Side-chain changes in a minibinder against an iron-sulfur protein

Target, an iron-sulfur protein or one domain of it: MMKKIVIHEEYCIGCRLCEIQCLVKHSSSGKIIKAFREEYPRPISRVHVEEEGYLSFALQCRHCEDATCIENCMTGAMHRDEKSGAVICDEEKCVGCWMCIMSCPFGVIQREKKERKIASKCDLCGNDGEPACVANCPNEALSYEEN

Starting binder, 94 residues: QKERIIRLIILLMRLIQNGDGKHPYLKKAMKRMFRRMMKKVENDLFEEAIIMTIMIMAKVVGKEEALRIFKEFFGDDDDDEEDFEDVFDYLFNN

The two are predicted to dock like this:
Amino acid sequence: MMKKIVIHEEYCIGCRLCEIQCLVKHSSSGKIIKAFREEYPRPISRVHVEEEGYLSFALQCRHCEDATCIENCMTGAMHRDEKSGAVICDEEKCVGCWMCIMSCPFGVIQREKKERKIASKCDLCGNDGEPACVANCPNEALSYEEN
Amino acid sequence: QKERIIRLIILLMRLIQNGDGKHPYLKKAMKRMFRRMMKKVENDLFEEAIIMTIMIMAKVVGKEEALRIFKEFFGDDDDDEEDFEDVFDYLFNN
């Protein structure tokens, strides 16, 4: 049974801890200070908090059943992981055409900042437990639930 | 340093409890937040504990006051303040 990240925007306080922990989870060092001071280019977060007045919420990949990023991927780099059900990018196959970025209805796919031109998006942290963003959300605005 | 971080976490809990309720459900989550922060301290994840505490505090009392409190607790060690500078700049100014 596939699990997904559920966003409860009414609980979000806009603290951006999900961003920092996502960034660190995908960093080489796994340490916040080292990622910011010693890693070049700096790792990027695959979740972003949007704010408007009192309202805030996390914006990240929804791992859509009808994933336009898969449909528009030239090489098959964008595919659904059979075990987790997550949509993931195979970096070995990605050629940096950016069709997935242009086609995503939520705008949550971005260019990796490394020298290789590859797409970057939430991957459910490899489906090896609770995603870092969920685990570190202080007010339960993010949860990891059965679908 | 562990002692300082625990005092900072306790300060945050008091600020949340006495706060004006701008963020619904935050008081309800206090036990979970405290438990998660203390677990990071117990596992020597001091950077994460400090950053988590300051960022939540900034939502309760504002970023200027949260940074003033950070400097009050850790500012007599210039290396600690400098190490966190880039992180807080990212989080508060981007």

The target site combined nonpolar residues (Ile13, Leu17, Ile20, Ile32, Ile33, Phe36, Pro138), accessible loop backbone and charged side chains (Arg16, Arg37, Glu51, Glu140). The binder faced it mainly with helices 2, 3 and 5. All structures and binding changes described here were computed, not measured. Each step modified the template, meaning the best design so far. Residues belong to the binder unless assigned to the target.

1. The Lys28→Arg variant's predicted affinity for the target increased. Lys28, in helix 2, had made no stable contact. Arginine lay against target Tyr11, hydrogen-bonded to the backbone of target Asn139 and formed a salt bridge with target Glu140. Its broad guanidinium group probably bridged partners that lysine could not. The change was retained.

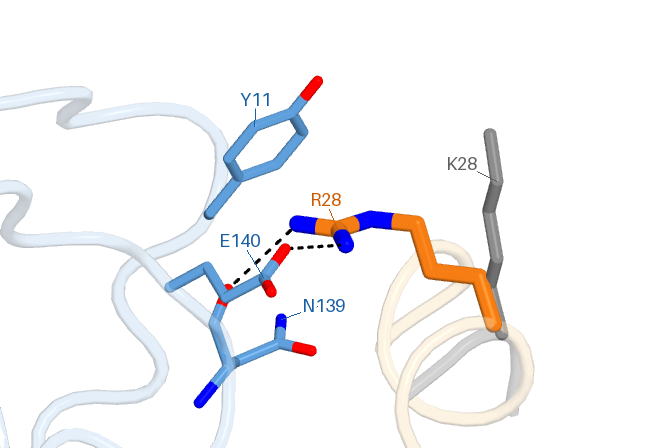
Lys28→Arg with target Tyr11, Asn139 and Glu140, showing the old side chain in gray, the new in orange and target residues in blue. Only one of the repeated predictions is pictured each time, with dashes for its possible hydrogen bonds; a bond that most other predictions lack is treated as absent in the text.

2. For the Ile56→Leu variant, binding was predicted to deteriorate. Leucine kept this helix 3 position's contacts with target Leu17 and Pro138 and added target Cys15. However, Met55 lost target Cys15, Leu91 lost its packing against target Arg16, and Glu48 lost its hydrogen bond to target Gln21. Moving the side-chain branch may have disturbed the surrounding fit. Isoleucine was kept.

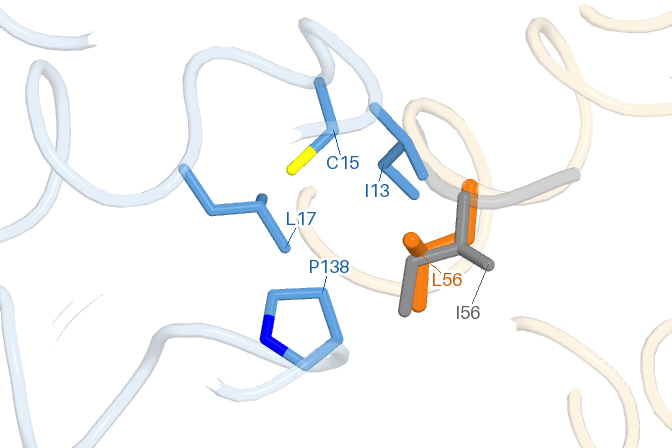
Ile56→Leu with target Ile13, Cys15, Leu17 and Pro138.

3. Judged against the template, the Ala29→Tyr/Arg32→Tyr/Glu82→Asp variant's modelled hold was far looser. In helix 2, Tyr29 reached target Tyr11 and Asn139, while Tyr32 rested on target Pro138 and Glu140 without arginine's salt bridge to the latter. Asp82, in helix 5, preserved a backbone hydrogen bond to target Arg37. His23 and Ile56 lost nonpolar contacts. Lost charge pairing and added bulk were both plausible causes, and the set was discarded.

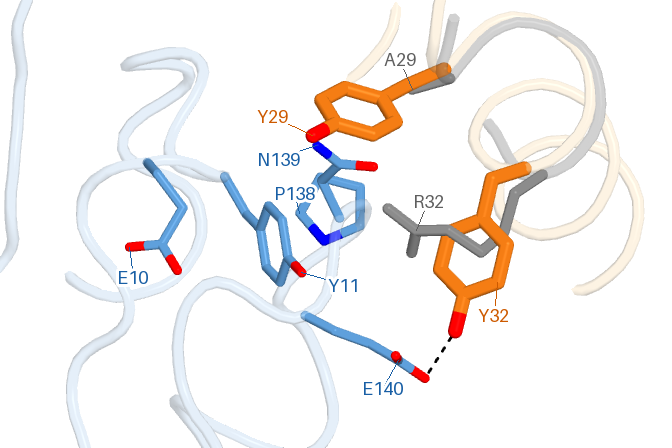
Ala29→Tyr/Arg32→Tyr near target Tyr11, Pro138, Asn139 and Glu140, with the old binder superposed on the new pose.

4. The next variant, Leu26→Ile/Lys59→Arg/Leu91→Val, improved predicted binding. Ile26, in helix 2, kept target Ile13 but released target Asn139, which Ala29 and Met33 now touched. Arg59, in helix 3, maintained the salt bridge to target Glu51 and hydrogen-bonded to the target backbone at Ile13 instead of Gly14. Val91, in helix 5, reproduced leucine's contacts with target Arg16 and Ile20. Some contacts elsewhere were lost, and no single change could be credited. All three entered the template.

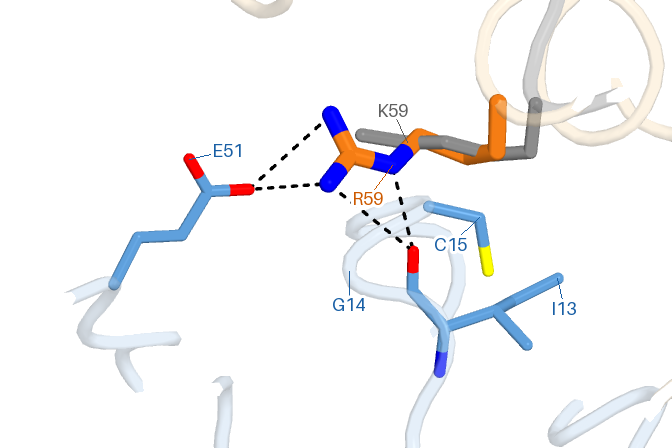
Lys59→Arg with target Ile13, Gly14, Cys15 and Glu51.

5. The binder bearing Met55→Arg was predicted to underperform the template by a wide margin. Methionine, in helix 3, had covered target Arg16, Leu17 and Ile20. Arginine hydrogen-bonded to the backbone of target Gly14 and Cys15, but gave up that packing and brought positive charge close to target Arg16. These costs probably outweighed the new bonds, and methionine stayed.

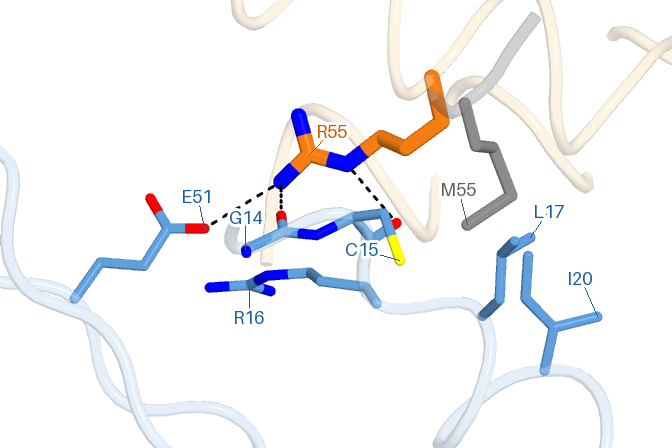
Met55→Arg with target Gly14, Cys15, Arg16, Leu17 and Ile20.

6. With Ile56→Leu made on the current template, computed affinity decreased. Leucine again added target Cys15, while Met52 lost target Pro138 and Arg59 no longer packed against target Ile13. A setback in both backgrounds suggested that isoleucine's shape mattered more than an extra contact. The template was unchanged.

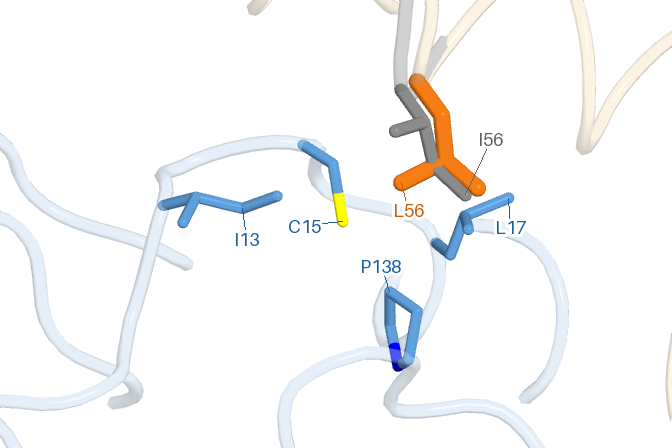
Ile56→Leu beside target Ile13, Cys15, Leu17 and Pro138.

7. For the Ile56→Phe variant, predicted binding deteriorated sharply. The ring kept target Pro138 but exchanged target Leu17 for Ile13. Met33 and Met52 lost contacts with target Asn139 and Pro138, respectively, and Tyr90 lost its hydrogen bond to target Glu19. As with leucine, hydrophobicity apparently could not substitute for shape. The change was dropped.

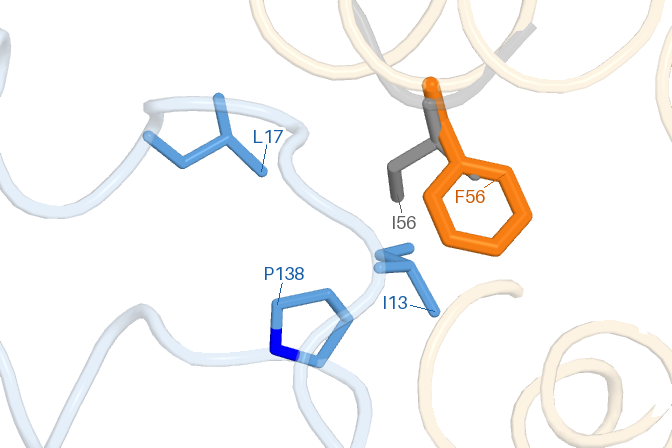
Ile56→Phe with target Ile13, Leu17 and Pro138.

8. Relative to the template, the Phe84→Met variant's modelled hold was looser. The helix 5 phenylalanine had rested against target Ile33, which methionine only grazed. Nearby Val87 lost target Ile32, and Met55 and Tyr90 also gave up contacts. The rigid ring probably supported this nonpolar patch better than a flexible chain, and it was retained.

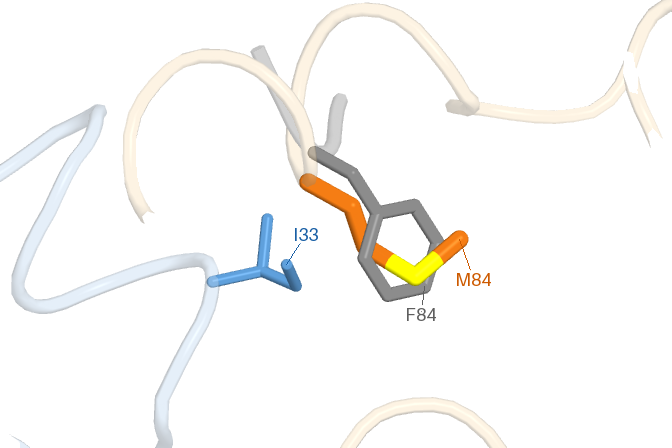
Phe84→Met with target Ile33.

9. Next came Ile51→Met/Met55→Tyr/Val91→Glu, which greatly impaired predicted binding. In helix 3, Met51 only brushed target Ile32, where isoleucine had packed, and Tyr55 kept target Leu17 and Ile20 while trading Arg16 for Cys15. Glu91 lost valine's contacts and formed no stable salt bridge with target Arg16. Poorer nonpolar packing was a likely cause, although the contributions were not separated. None was adopted.

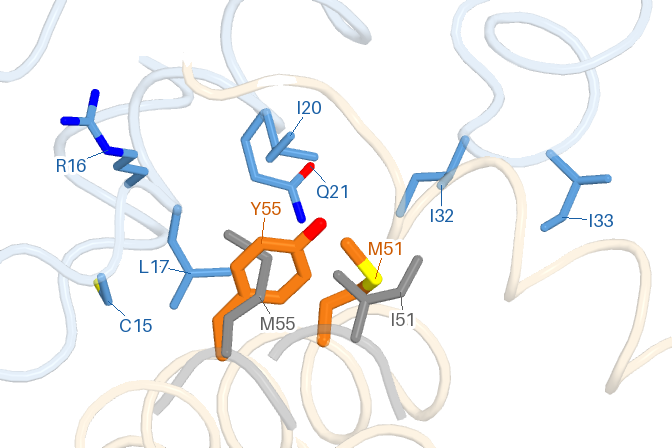
Ile51→Met/Met55→Tyr with target Cys15, Arg16, Leu17, Ile20 and Ile32.

10. The binder bearing Ala29→Val was predicted to outperform the template. Valine kept alanine's contact with target Asn139 and extended to target Glu140. Further along helix 2, Arg36 gained a hydrogen bond to the backbone of target Pro138, although Met33 lost target Asn139. The modest enlargement seemed to fill space against this loop, and it was carried forward.

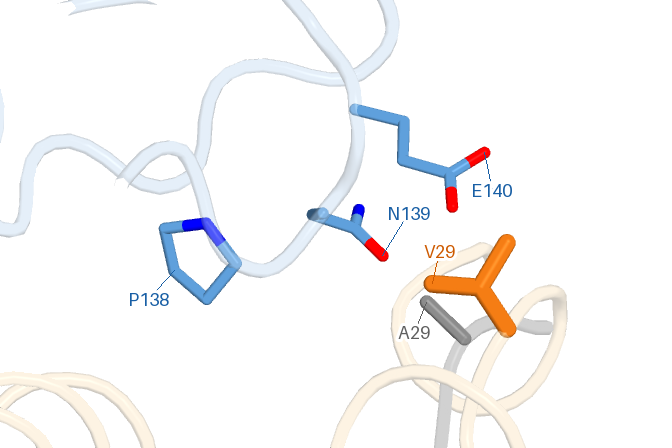
Ala29→Val with target Pro138, Asn139 and Glu140.

11. The Glu48→Ser variant's predicted affinity was roughly maintained. In this template, the helix 3 glutamate hydrogen-bonded to target Gln21 and touched target Ile32. Serine preserved the bond, which may have sufficed, although both it and Val87 were now out of contact with target Ile32. Glutamate remained in the template.

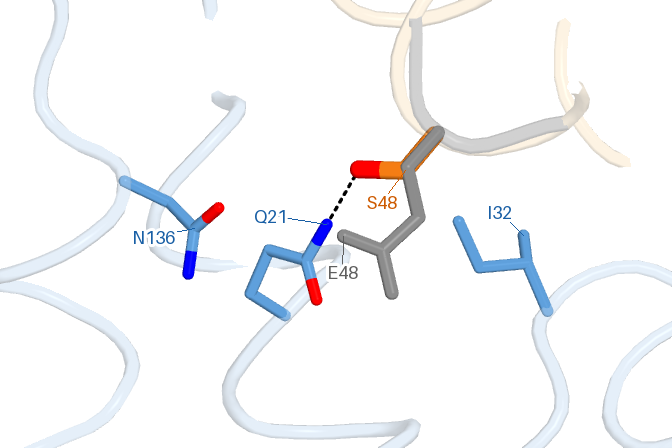
Glu48→Ser with target Gln21, Ile32 and Asn136.

12. For the Arg36→Asp variant, binding was expected to worsen. Arginine had supplied a hydrogen bond to the backbone of target Pro138 and a salt bridge to target Glu140, whereas aspartate made no lasting contact. A short, acidic side chain could replace neither interaction, which probably explained the decline. Arginine was kept.

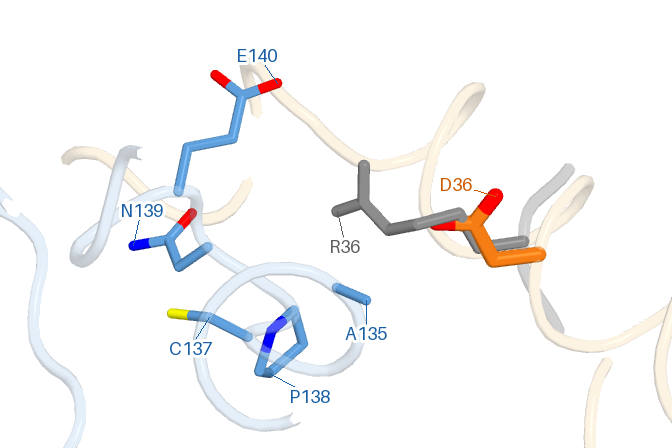
Arg36→Asp with target Pro138, Asn139 and Glu140.

13. Compared with the template, the Val87→Ile variant's computed hold was neither appreciably firmer nor looser. Both side chains reached target Ile32 and Phe36 from helix 5, so the extra carbon found no new partner. Glu47 lost its hydrogen bond to the backbone of target Ile33, and Glu48 lost target Ile32, without evident net cost. Valine stayed.

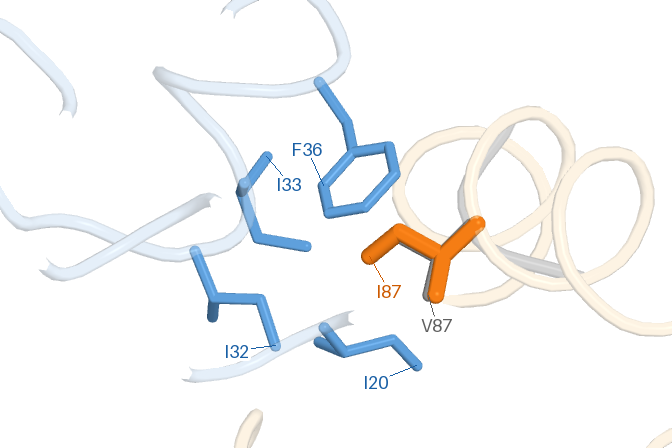
Val87→Ile with target Ile20, Ile32, Ile33 and Phe36.

14. The combination Asn43→Glu/Glu48→Ser/Val87→Ile severely weakened predicted binding. Position 43, in helix 2, made no stable target contact before or after. Ser48 kept the bond to target Gln21, and Ile87 shifted from target Ile32 to Ile33. Tyr25 and Ile51 gained contacts, but Arg28 lost target Tyr11 and Asn139, and Val29 lost target Glu140. Local contacts did not explain so large a decline. Because the changes at 48 and 87 had been neutral singly, either Glu43 or the combination could have been responsible. The set was discarded.

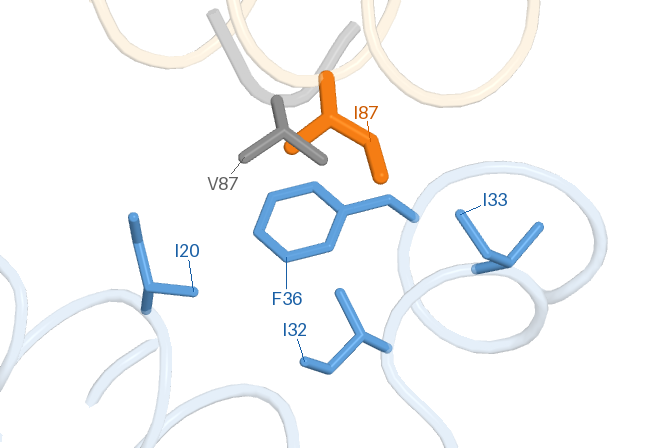
Val87→Ile in the combined variant, with target Ile20, Ile32, Ile33 and Phe36.

15. The binder bearing Ile10→Met was predicted to perform much like the template. Neither side chain engaged the target from helix 1, consistent with a position outside the interface. Asp83 gained packing against target Arg37 without clear benefit, and the change was not adopted.

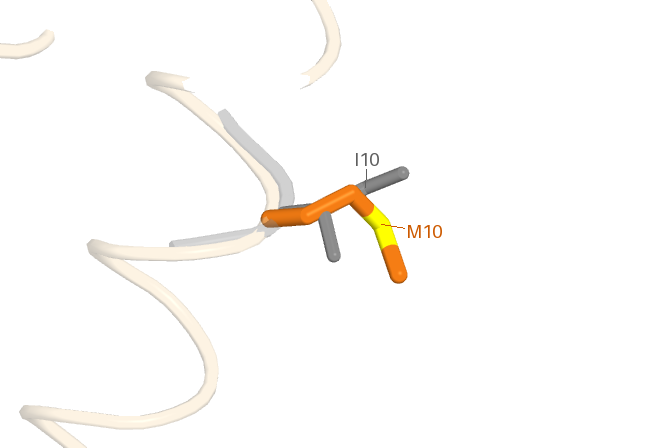
Ile10→Met, with no target residue close enough to be drawn.

The best design was that of step 10, carrying Leu26→Ile/Lys28→Arg/Ala29→Val/Lys59→Arg/Leu91→Val. It was predicted to bind far better than the starting binder, and its interface was modelled with confidence.

Final binder: QKERIIRLIILLMRLIQNGDGKHPYIKRVMKRMFRRMMKKVENDLFEEAIIMTIMIMARVVGKEEALRIFKEFFGDDDDDEEDFEDVFDYVFNN

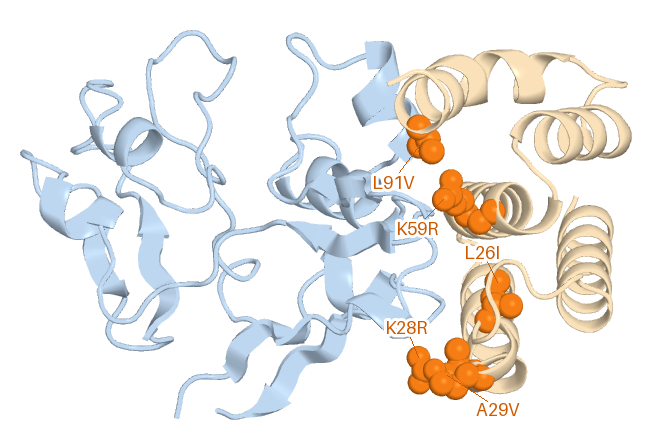
The final complex, with the target in pale blue, the binder in pale orange and side chains differing from the start as orange spheres.

In helix 2, the predictions favored arginine at 28 and 36 and a compact valine at 29, facing the target's Pro138 to Glu140 loop. Arg32, Ile26, Arg59 and Val91 also served the interface, but were varied only in groups. The nonpolar contacts were best supplied by Met55 and β-branched Ile56 against target Leu17, and by aromatic Phe84 against target Ile33. Taken singly, position 48 accepted either hydrogen-bonding residue tried, and position 87 either valine or isoleucine. The predictions argued against aspartate at 36, arginine at 55, leucine or phenylalanine at 56 and methionine at 84, and against assuming that individually tolerated changes would stay harmless within a larger set.